# Nanobody substitutions against a heme-binding protein

The target is a heme-binding protein from Alphaproteobacteria.

Target sequence: MKLKTNLSLDVANNIIDSAIENGREQNLLPLTVVILDSGGKIIASKSEDGSSNMRFEIAYGKAWGALGLGMSSRLIADKMSSRPTFLNALAALSKGKFIPVPGGVLIEDAEGFTIGALGISGDTSEKDEYCAITAIKESGLFPEPAEIDLSLNSSYRSKFY

Starting nanobody, numbered sequentially: QVQLVESGGGLVQPRGSLRLSCAASGFTISEANSSWYRQAPGKEREMVSTISESEKFINYSDSVKGRFTISRDNAKNTVYLHMNSLKPEDTAVYYCNARDDKINPWGQGTQVTVSS

Computed backbone of the complex, before any changes:
């Protein structure tokens, strides 16, 4: 079998390192960063010293859920805010790989194809997402969403994570 | 008006060199992530090279790595693709792109033909 690589390990590592650097510049709590290809396969992950044991599962679920529904984990949280029964069904369907709070961001190429997703956990969900969006932009790729939208971040869900 | 215009294509012999230019107007090229793509007849369009807005990250497809160099001249608002050791397989229409949060222009393309 010969697989296509749309997001290389080298590029993925650059994105992860940029995300961690952004977290240090903002003096955030220790981050865990997970990057997936378009099929949901883990390309790479890093956890800063002091990052707690559940941070990987949370970061992974943010990215995996974003790929699974075709939208960022922030937009999922917003859309699911009035549909808790459907949210529970998705959580069961995904076998717990679904974390609908900000910090999971789709990665697009210049043609607008989704080539992967980045998930971050460690500080508030809003700050996790800031690091994800900024890291993708700095790496020469294109985050979806492209900007931190504070009107979406006023969602009550960002305050829980 | 936001626009990208490629130039510098043409017919070249194998092992020859070309420099493609992508001139931006209506926006500042150094504020965008820029890329070169190419499309050969009967093939899907493919990424050739990317340069991040800070120039910190530069990427090449495996097929051109070591032979092509992307660069940017902010004073001229232009991105370049320096192509060396050209092969018949490099024959394609070359397109440039620059994308930021607001815009995603593509150039019209410039034909590169490497005679066999």
């Amino acid at each position: 079998m010969k697989l296509k690589t749309n997001l290389s390990l080298d590029v993925a590592n650059n994105i992860i390192d940029s995300a961690i650097e952004n977290g240090r510049e903002q003096n955030l709590l220790p981050l865990t960063v997970v990057i997936l290809d378009s099929g949901g396969k883990i390309i790479a992950s890093k956890s800063e010293d002091g990052s707690s044991n559940m941070r990987f599962e949370i970061a992974y679920g943010k990215a995996w859920g974003a790929l699974g529904l075709g939208m960022s984990s922030r937009l999922i949280a917003d859309k699911m805010s009035s549909r808790p029964t459907f949210l529970n069904a998705l959580a069961a369907l995904s076998k717990g790989k679904f974390i609908p709070v900000p910090g999971g961001v789709l990665i697009e190429d210049a043609e607008g194809f989704t080539i992967g997703a980045l998930g971050i956990s460690g500080d508030t969900s809003e700050k996790d997402e800031y690091c994800a969006i900024t890291a993708i932009k700095e790496s020469g790729l294109f985050p979806e969403p492209a900007e931190i939208d504070l009107s979406l971040n006023s969602s009550y869900r960002s305050k829980f994570y | 008006q936001v626009q990208l215009v490629e130039s510098g294509g043409g017919l070249v012999q194998p092992r020859g060199s070309l420099r493609l230019s992508c001139a931006a107007s209506g926006f500042t090229i150094s504020e965008a992530n820029s890329s070169w793509y190419r499309q050969a007849p009967g093939k899907e369009r493919e990424m050739v090279s990317t340069i991040s807005e800070s120039e910190k990250f530069i990427n090449y497809s495996d097929s051109v790595k070591g032979r092509f160099t992307i660069s940017r001249d902010n004073a001229k608002n232009t991105v370049y693709l320096h192509m060396n050791s050209l092969k018949p397989e490099d024959t394609a229409v070359y397109y440039c792109n620059a994308r930021d949060d607001k815009i995603n222009p593509w150039g019209q393309g410039t034909q590169v033909t490497v005679s066999s």

All structures and binding changes here are computed predictions, not laboratory measurements.

## CDR2 and its neighbouring loops

What does p.Ser54Asn + p.Glu55Gly do to the starting nanobody, where neither CDR2 residue keeps steady contact with the target?

Prediction: The mutant ranks higher and becomes the template, the design on which further substitutions are made. Asn54 only grazes target Glu138, and Gly55 makes no lasting contact. These contacts explain little, and neither substitution can be credited alone.

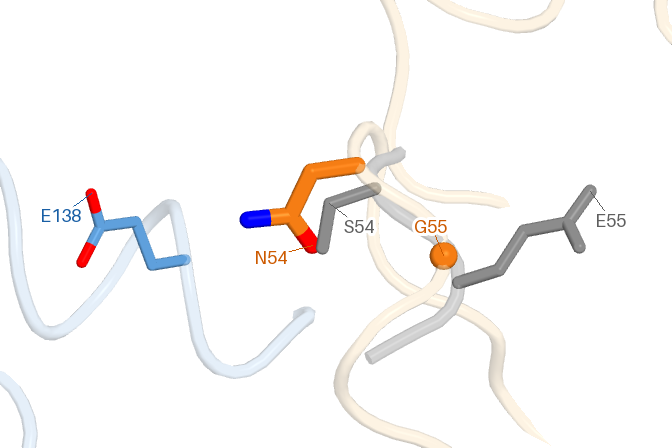
The p.Ser54Asn + p.Glu55Gly substitutions near target Glu138, with old side chains gray, new ones orange and target residues blue. Each close-up shows one of several predicted models, with close polar atoms joined by dashes; the text follows the consensus of the predictions, so the two can differ.

What follows from p.Phe57Asn + p.Arg99Leu? Binder Phe57 rests against target Asn14 and Ser139. In CDR3, Arg99 forms a salt bridge with target Glu108, hydrogen-bonds to the Asp109 backbone and lies against Phe142.

Prediction: The mutant is expected to be a much weaker binder, with no reliable placement on the target. Losing the aromatic ring, the positive charge or both could be responsible.

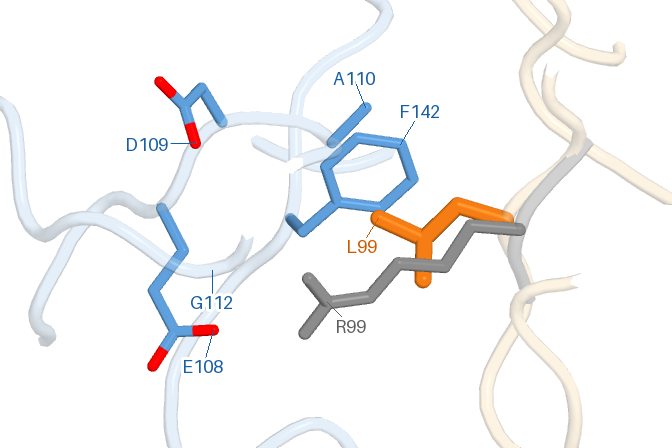
The p.Arg99Leu substitution, laid onto the template's pose, with target Glu108, Asp109 and Phe142.

How does p.Asn33Glu + p.Phe57His fare? In CDR1, Asn33 hydrogen-bonds to the backbone of target Lys137 and Leu141 and touches Gly140 and Phe142, while Phe57 meets target Asn14 and Ser139.

Prediction: The modelled interface deteriorates sharply, leaving the binding position uncertain. Glutamate may suit those backbone groups poorly, and histidine is more polar than phenylalanine, but their effects cannot be separated here.

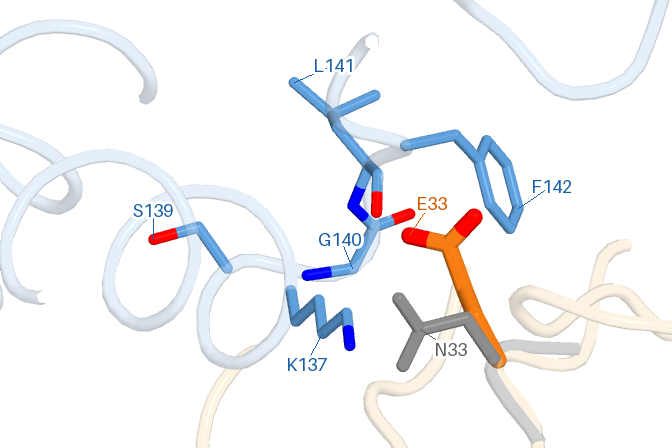
The p.Asn33Glu substitution, overlaid on the template's pose, with target Lys137, Gly140, Leu141 and Phe142.

## CDR2 beside the target helices

What happens with p.Phe57Leu alone, which replaces the ring lying against target Asn14 and Ser139 with a branched aliphatic group?

Prediction: It ranks far worse, and no dependable pose emerges. Leucine is also hydrophobic, so the site probably needs the size or flat shape of phenylalanine as well.

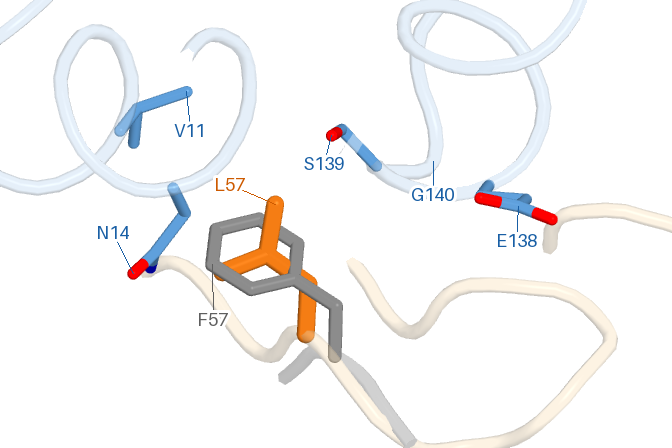
The p.Phe57Leu substitution with target Val11, Asn14 and Ser139.

What is the effect of p.Glu53Gln, at a binder residue that only brushes target Lys137?

Prediction: The ranking is essentially unchanged, and the template stays. Gln53 has no steady target contact. Since glutamine keeps the shape of glutamate, the negative charge here seems to matter little.

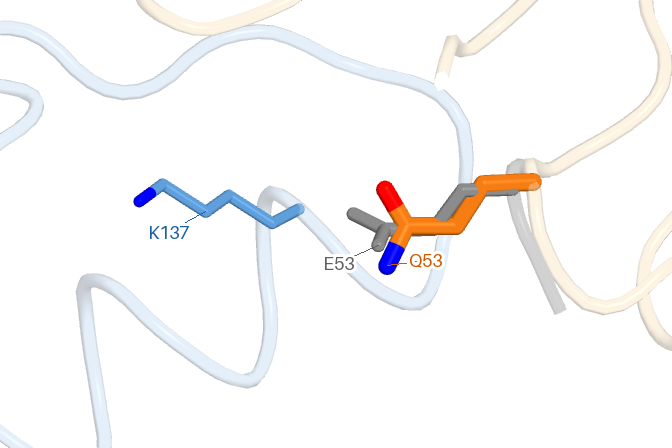
The p.Glu53Gln substitution with target Lys137.

And p.Ser52Arg, where the binder's serine lightly touches target Glu138, Ser139 and Gly140?

Prediction: The predicted effect is strongly negative, with no trustworthy arrangement of the two chains. Arginine could in principle pair with Glu138, but there may be too little room for it so close to the target.

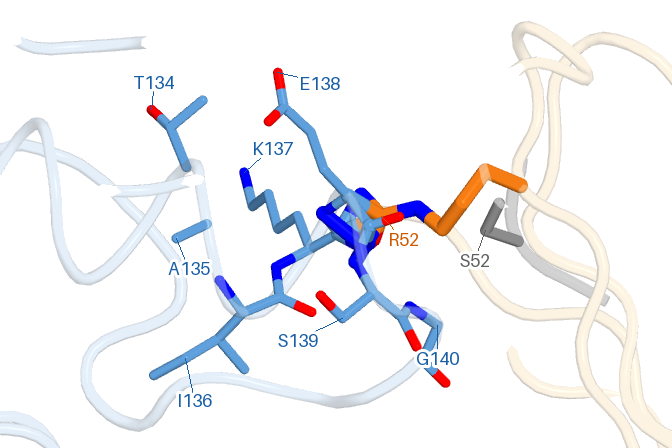
The p.Ser52Arg substitution with the target stretch from Thr134 to Gly140.

## CDR3 and the end of CDR2

How does the complex respond to p.Asp101Leu, given that binder Asp101 forms a salt bridge with target Lys137?

Prediction: This mutant ranks much lower and cannot be placed with confidence. Leucine offers the lysine no opposite charge, so the lost ion pair is the likely cause.

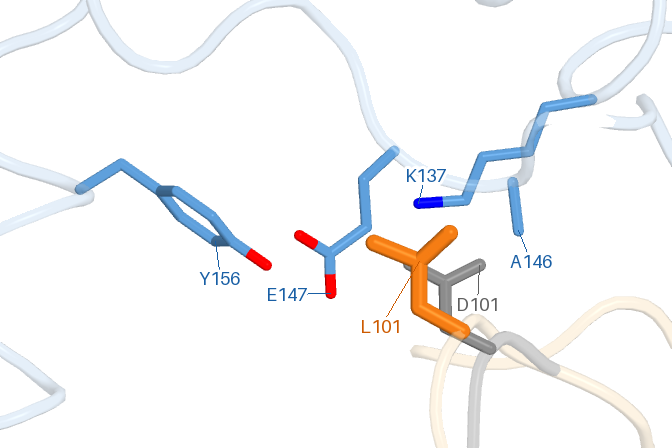
The p.Asp101Leu substitution with target Lys137, Ala146 and Glu147.

What comes of p.Asn59Phe, at a binder position that leans on target Val11?

Prediction: A far weaker binder is expected, and its pose is unresolved. Although valine is a plausible hydrophobic partner, the ring may be too bulky here or may disturb nearby binder Phe57.

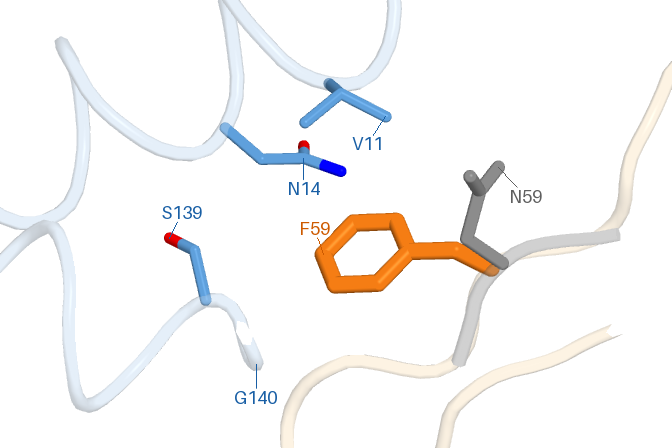
The p.Asn59Phe substitution with target Val11, Asn14, Ser139 and Gly140.

What does p.Arg99His do on its own to the arginine's hold on target Glu108, Asp109 and Phe142?

Prediction: The modelled interface deteriorates severely, and no convincing complex forms. Histidine is shorter and mostly uncharged at neutral pH, so it probably cannot supply the salt bridge and backbone hydrogen bond together.

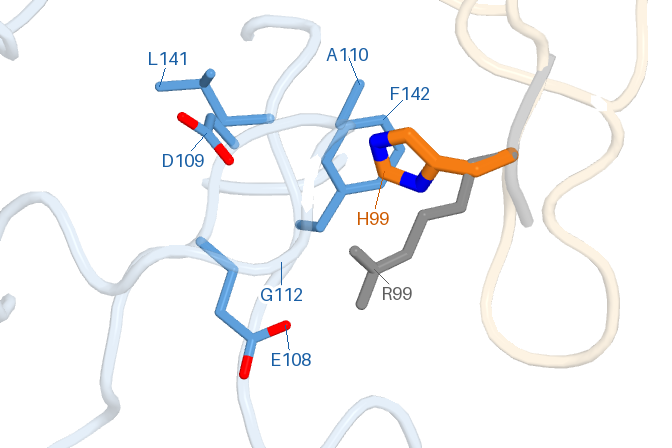
The p.Arg99His substitution, laid onto the template's pose, with target Glu108, Asp109 and Phe142.

Where does p.Phe57Asp + p.Asn97Val rank? Binder Phe57 contacts target Asn14 and Ser139, while Asn97 in CDR3 only skims target Ala110.

Prediction: It ranks far lower, without a settled pose. Losing the ring could be enough, as the leucine mutant suggests, so the effect of Val97 remains unknown.

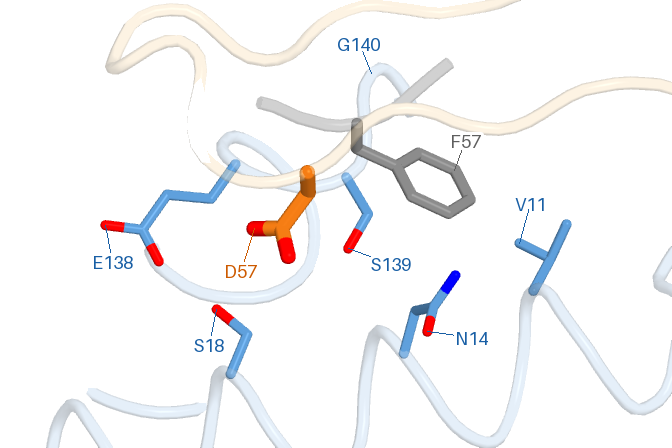
The p.Phe57Asp substitution with target Val11, Asn14, Glu138 and Ser139.

## Contacts with the target backbone

What about p.Asn33Asp, which turns the amide facing the backbone of target Lys137 and Leu141 into a carboxylate?

Prediction: Despite the near-identical shape, the predicted effect is heavily negative and the docking becomes uncertain. Asparagine can donate hydrogen bonds to backbone carbonyls, whereas aspartate cannot. That loss, perhaps together with a partly buried charge, is a likely explanation.

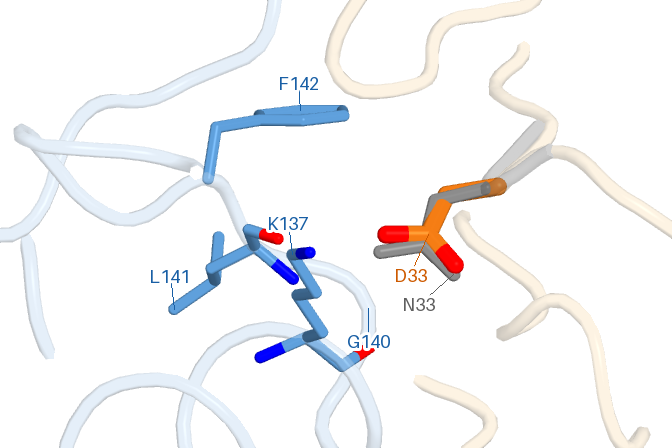
The p.Asn33Asp substitution, overlaid on the template's pose, with target Lys137, Gly140, Leu141 and Phe142.

How does p.Arg99Ile compare, again replacing the residue that engages target Glu108, the Asp109 backbone and Phe142?

Prediction: The mutant ranks much worse and finds no clear position on the target. Isoleucine might still reach Phe142, but hydrophobic contact apparently cannot replace the arginine's charge and hydrogen bonding.

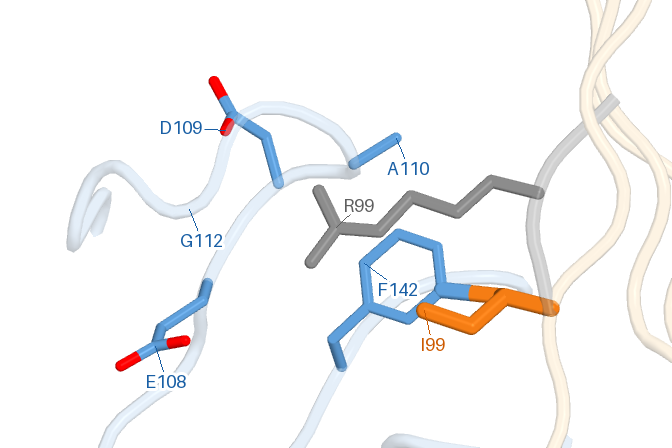
The p.Arg99Ile substitution with target Glu108, Asp109 and Phe142.

What results from p.Asn33Arg + p.Arg99Asn? This exchanges the binder's asparagine at the target Lys137 and Leu141 backbone with its arginine at target Glu108 and Asp109.

Prediction: The mutant is expected to be a considerably weaker binder, with no credible pose. The composition is unchanged, but arginine may crowd position 33 and asparagine may fall short at 99. Either could account for the result.

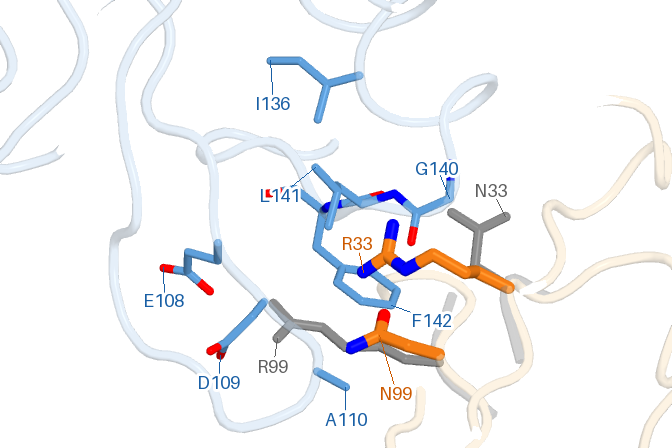
The p.Asn33Arg + p.Arg99Asn substitutions, laid onto the template's pose, with target Glu108, Asp109, Leu141 and Phe142.

## Around target Lys137

What does p.Glu53Tyr bring to the position where the binder's glutamate makes only glancing contact with target Lys137?

Prediction: The modelled interface improves, and this mutant becomes the template. Tyr53 lies against target Lys137 and Glu138, plausibly covering the aliphatic parts of their side chains. Removing the charge with glutamine made no real difference, so the added packing is the likelier reason.

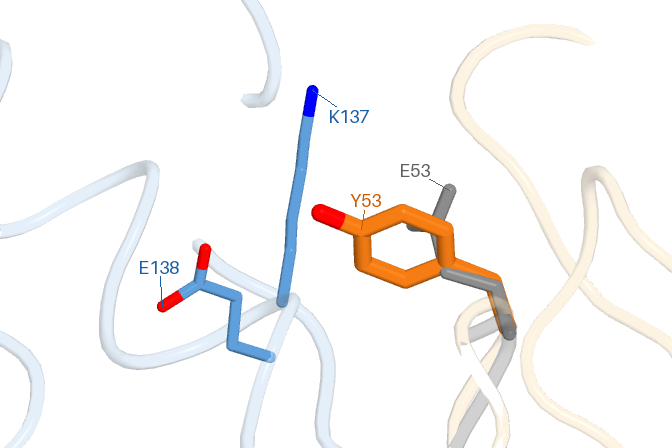
The p.Glu53Tyr substitution with target Lys137 and Glu138.

What changes with p.Asp101Glu? In the current template, Asp101 pairs with target Lys137 and touches Ala146 and Glu147, close to the latter's like charge.

Prediction: The mutant ranks about level with the template, which is retained. Glu101 keeps the salt bridge and still touches Ala146 and Glu147, and the like-charge approach is no longer evident. Taken with the leucine result, this suggests that negative charge matters more here than exact length.

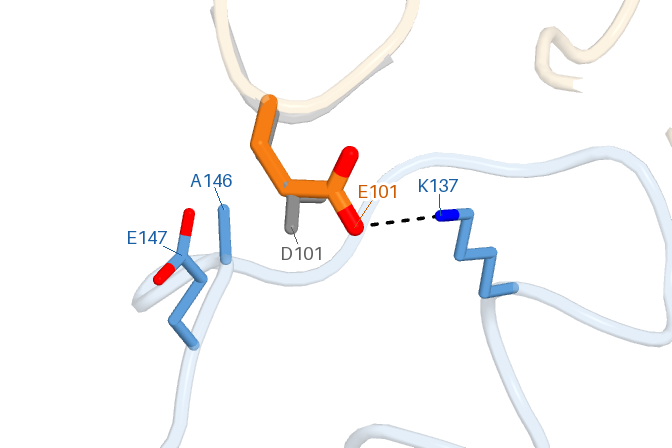
The p.Asp101Glu substitution with target Lys137, Ala146 and Glu147.

## The whole interface

The best design overall carries p.Glu53Tyr + p.Ser54Asn + p.Glu55Gly. It ranks far higher than the starting nanobody, and its interface is predicted with confidence.

Final sequence: QVQLVESGGGLVQPRGSLRLSCAASGFTISEANSSWYRQAPGKEREMVSTISYNGKFINYSDSVKGRFTISRDNAKNTVYLHMNSLKPEDTAVYYCNARDDKINPWGQGTQVTVSS

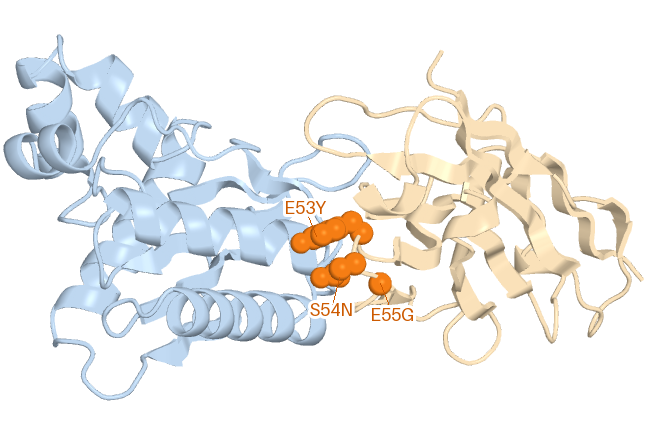
The final complex, with the target pale blue, the binder pale orange and side chains that differ from the start as orange spheres.

The predictions favor a binder that keeps its existing polar anchors. Asn33 supplies a neutral amide to the backbone of target Lys137 and Leu141. Arg99 provides a long, positively charged side chain for target Glu108 and the Asp109 backbone. Position 101 is best kept acidic, as aspartate or glutamate, opposite target Lys137.

In CDR2, the predictions favor aromatic packing, with Phe57 against target Val11, Asn14 and Ser139, and Tyr53 against target Lys137 and Glu138. Asn54 and Gly55 are favored as a pair. Binder framework residues Tyr37, Arg45 and Trp106 cover target Ala110 and Glu111, with Arg45 forming a salt bridge to the glutamate, but they were never varied.

The models argue against bulky replacements such as arginine at 52 or phenylalanine at 59, and against a carboxylate at 33, a smaller side chain at 57, or loss of the charge at 99 or 101.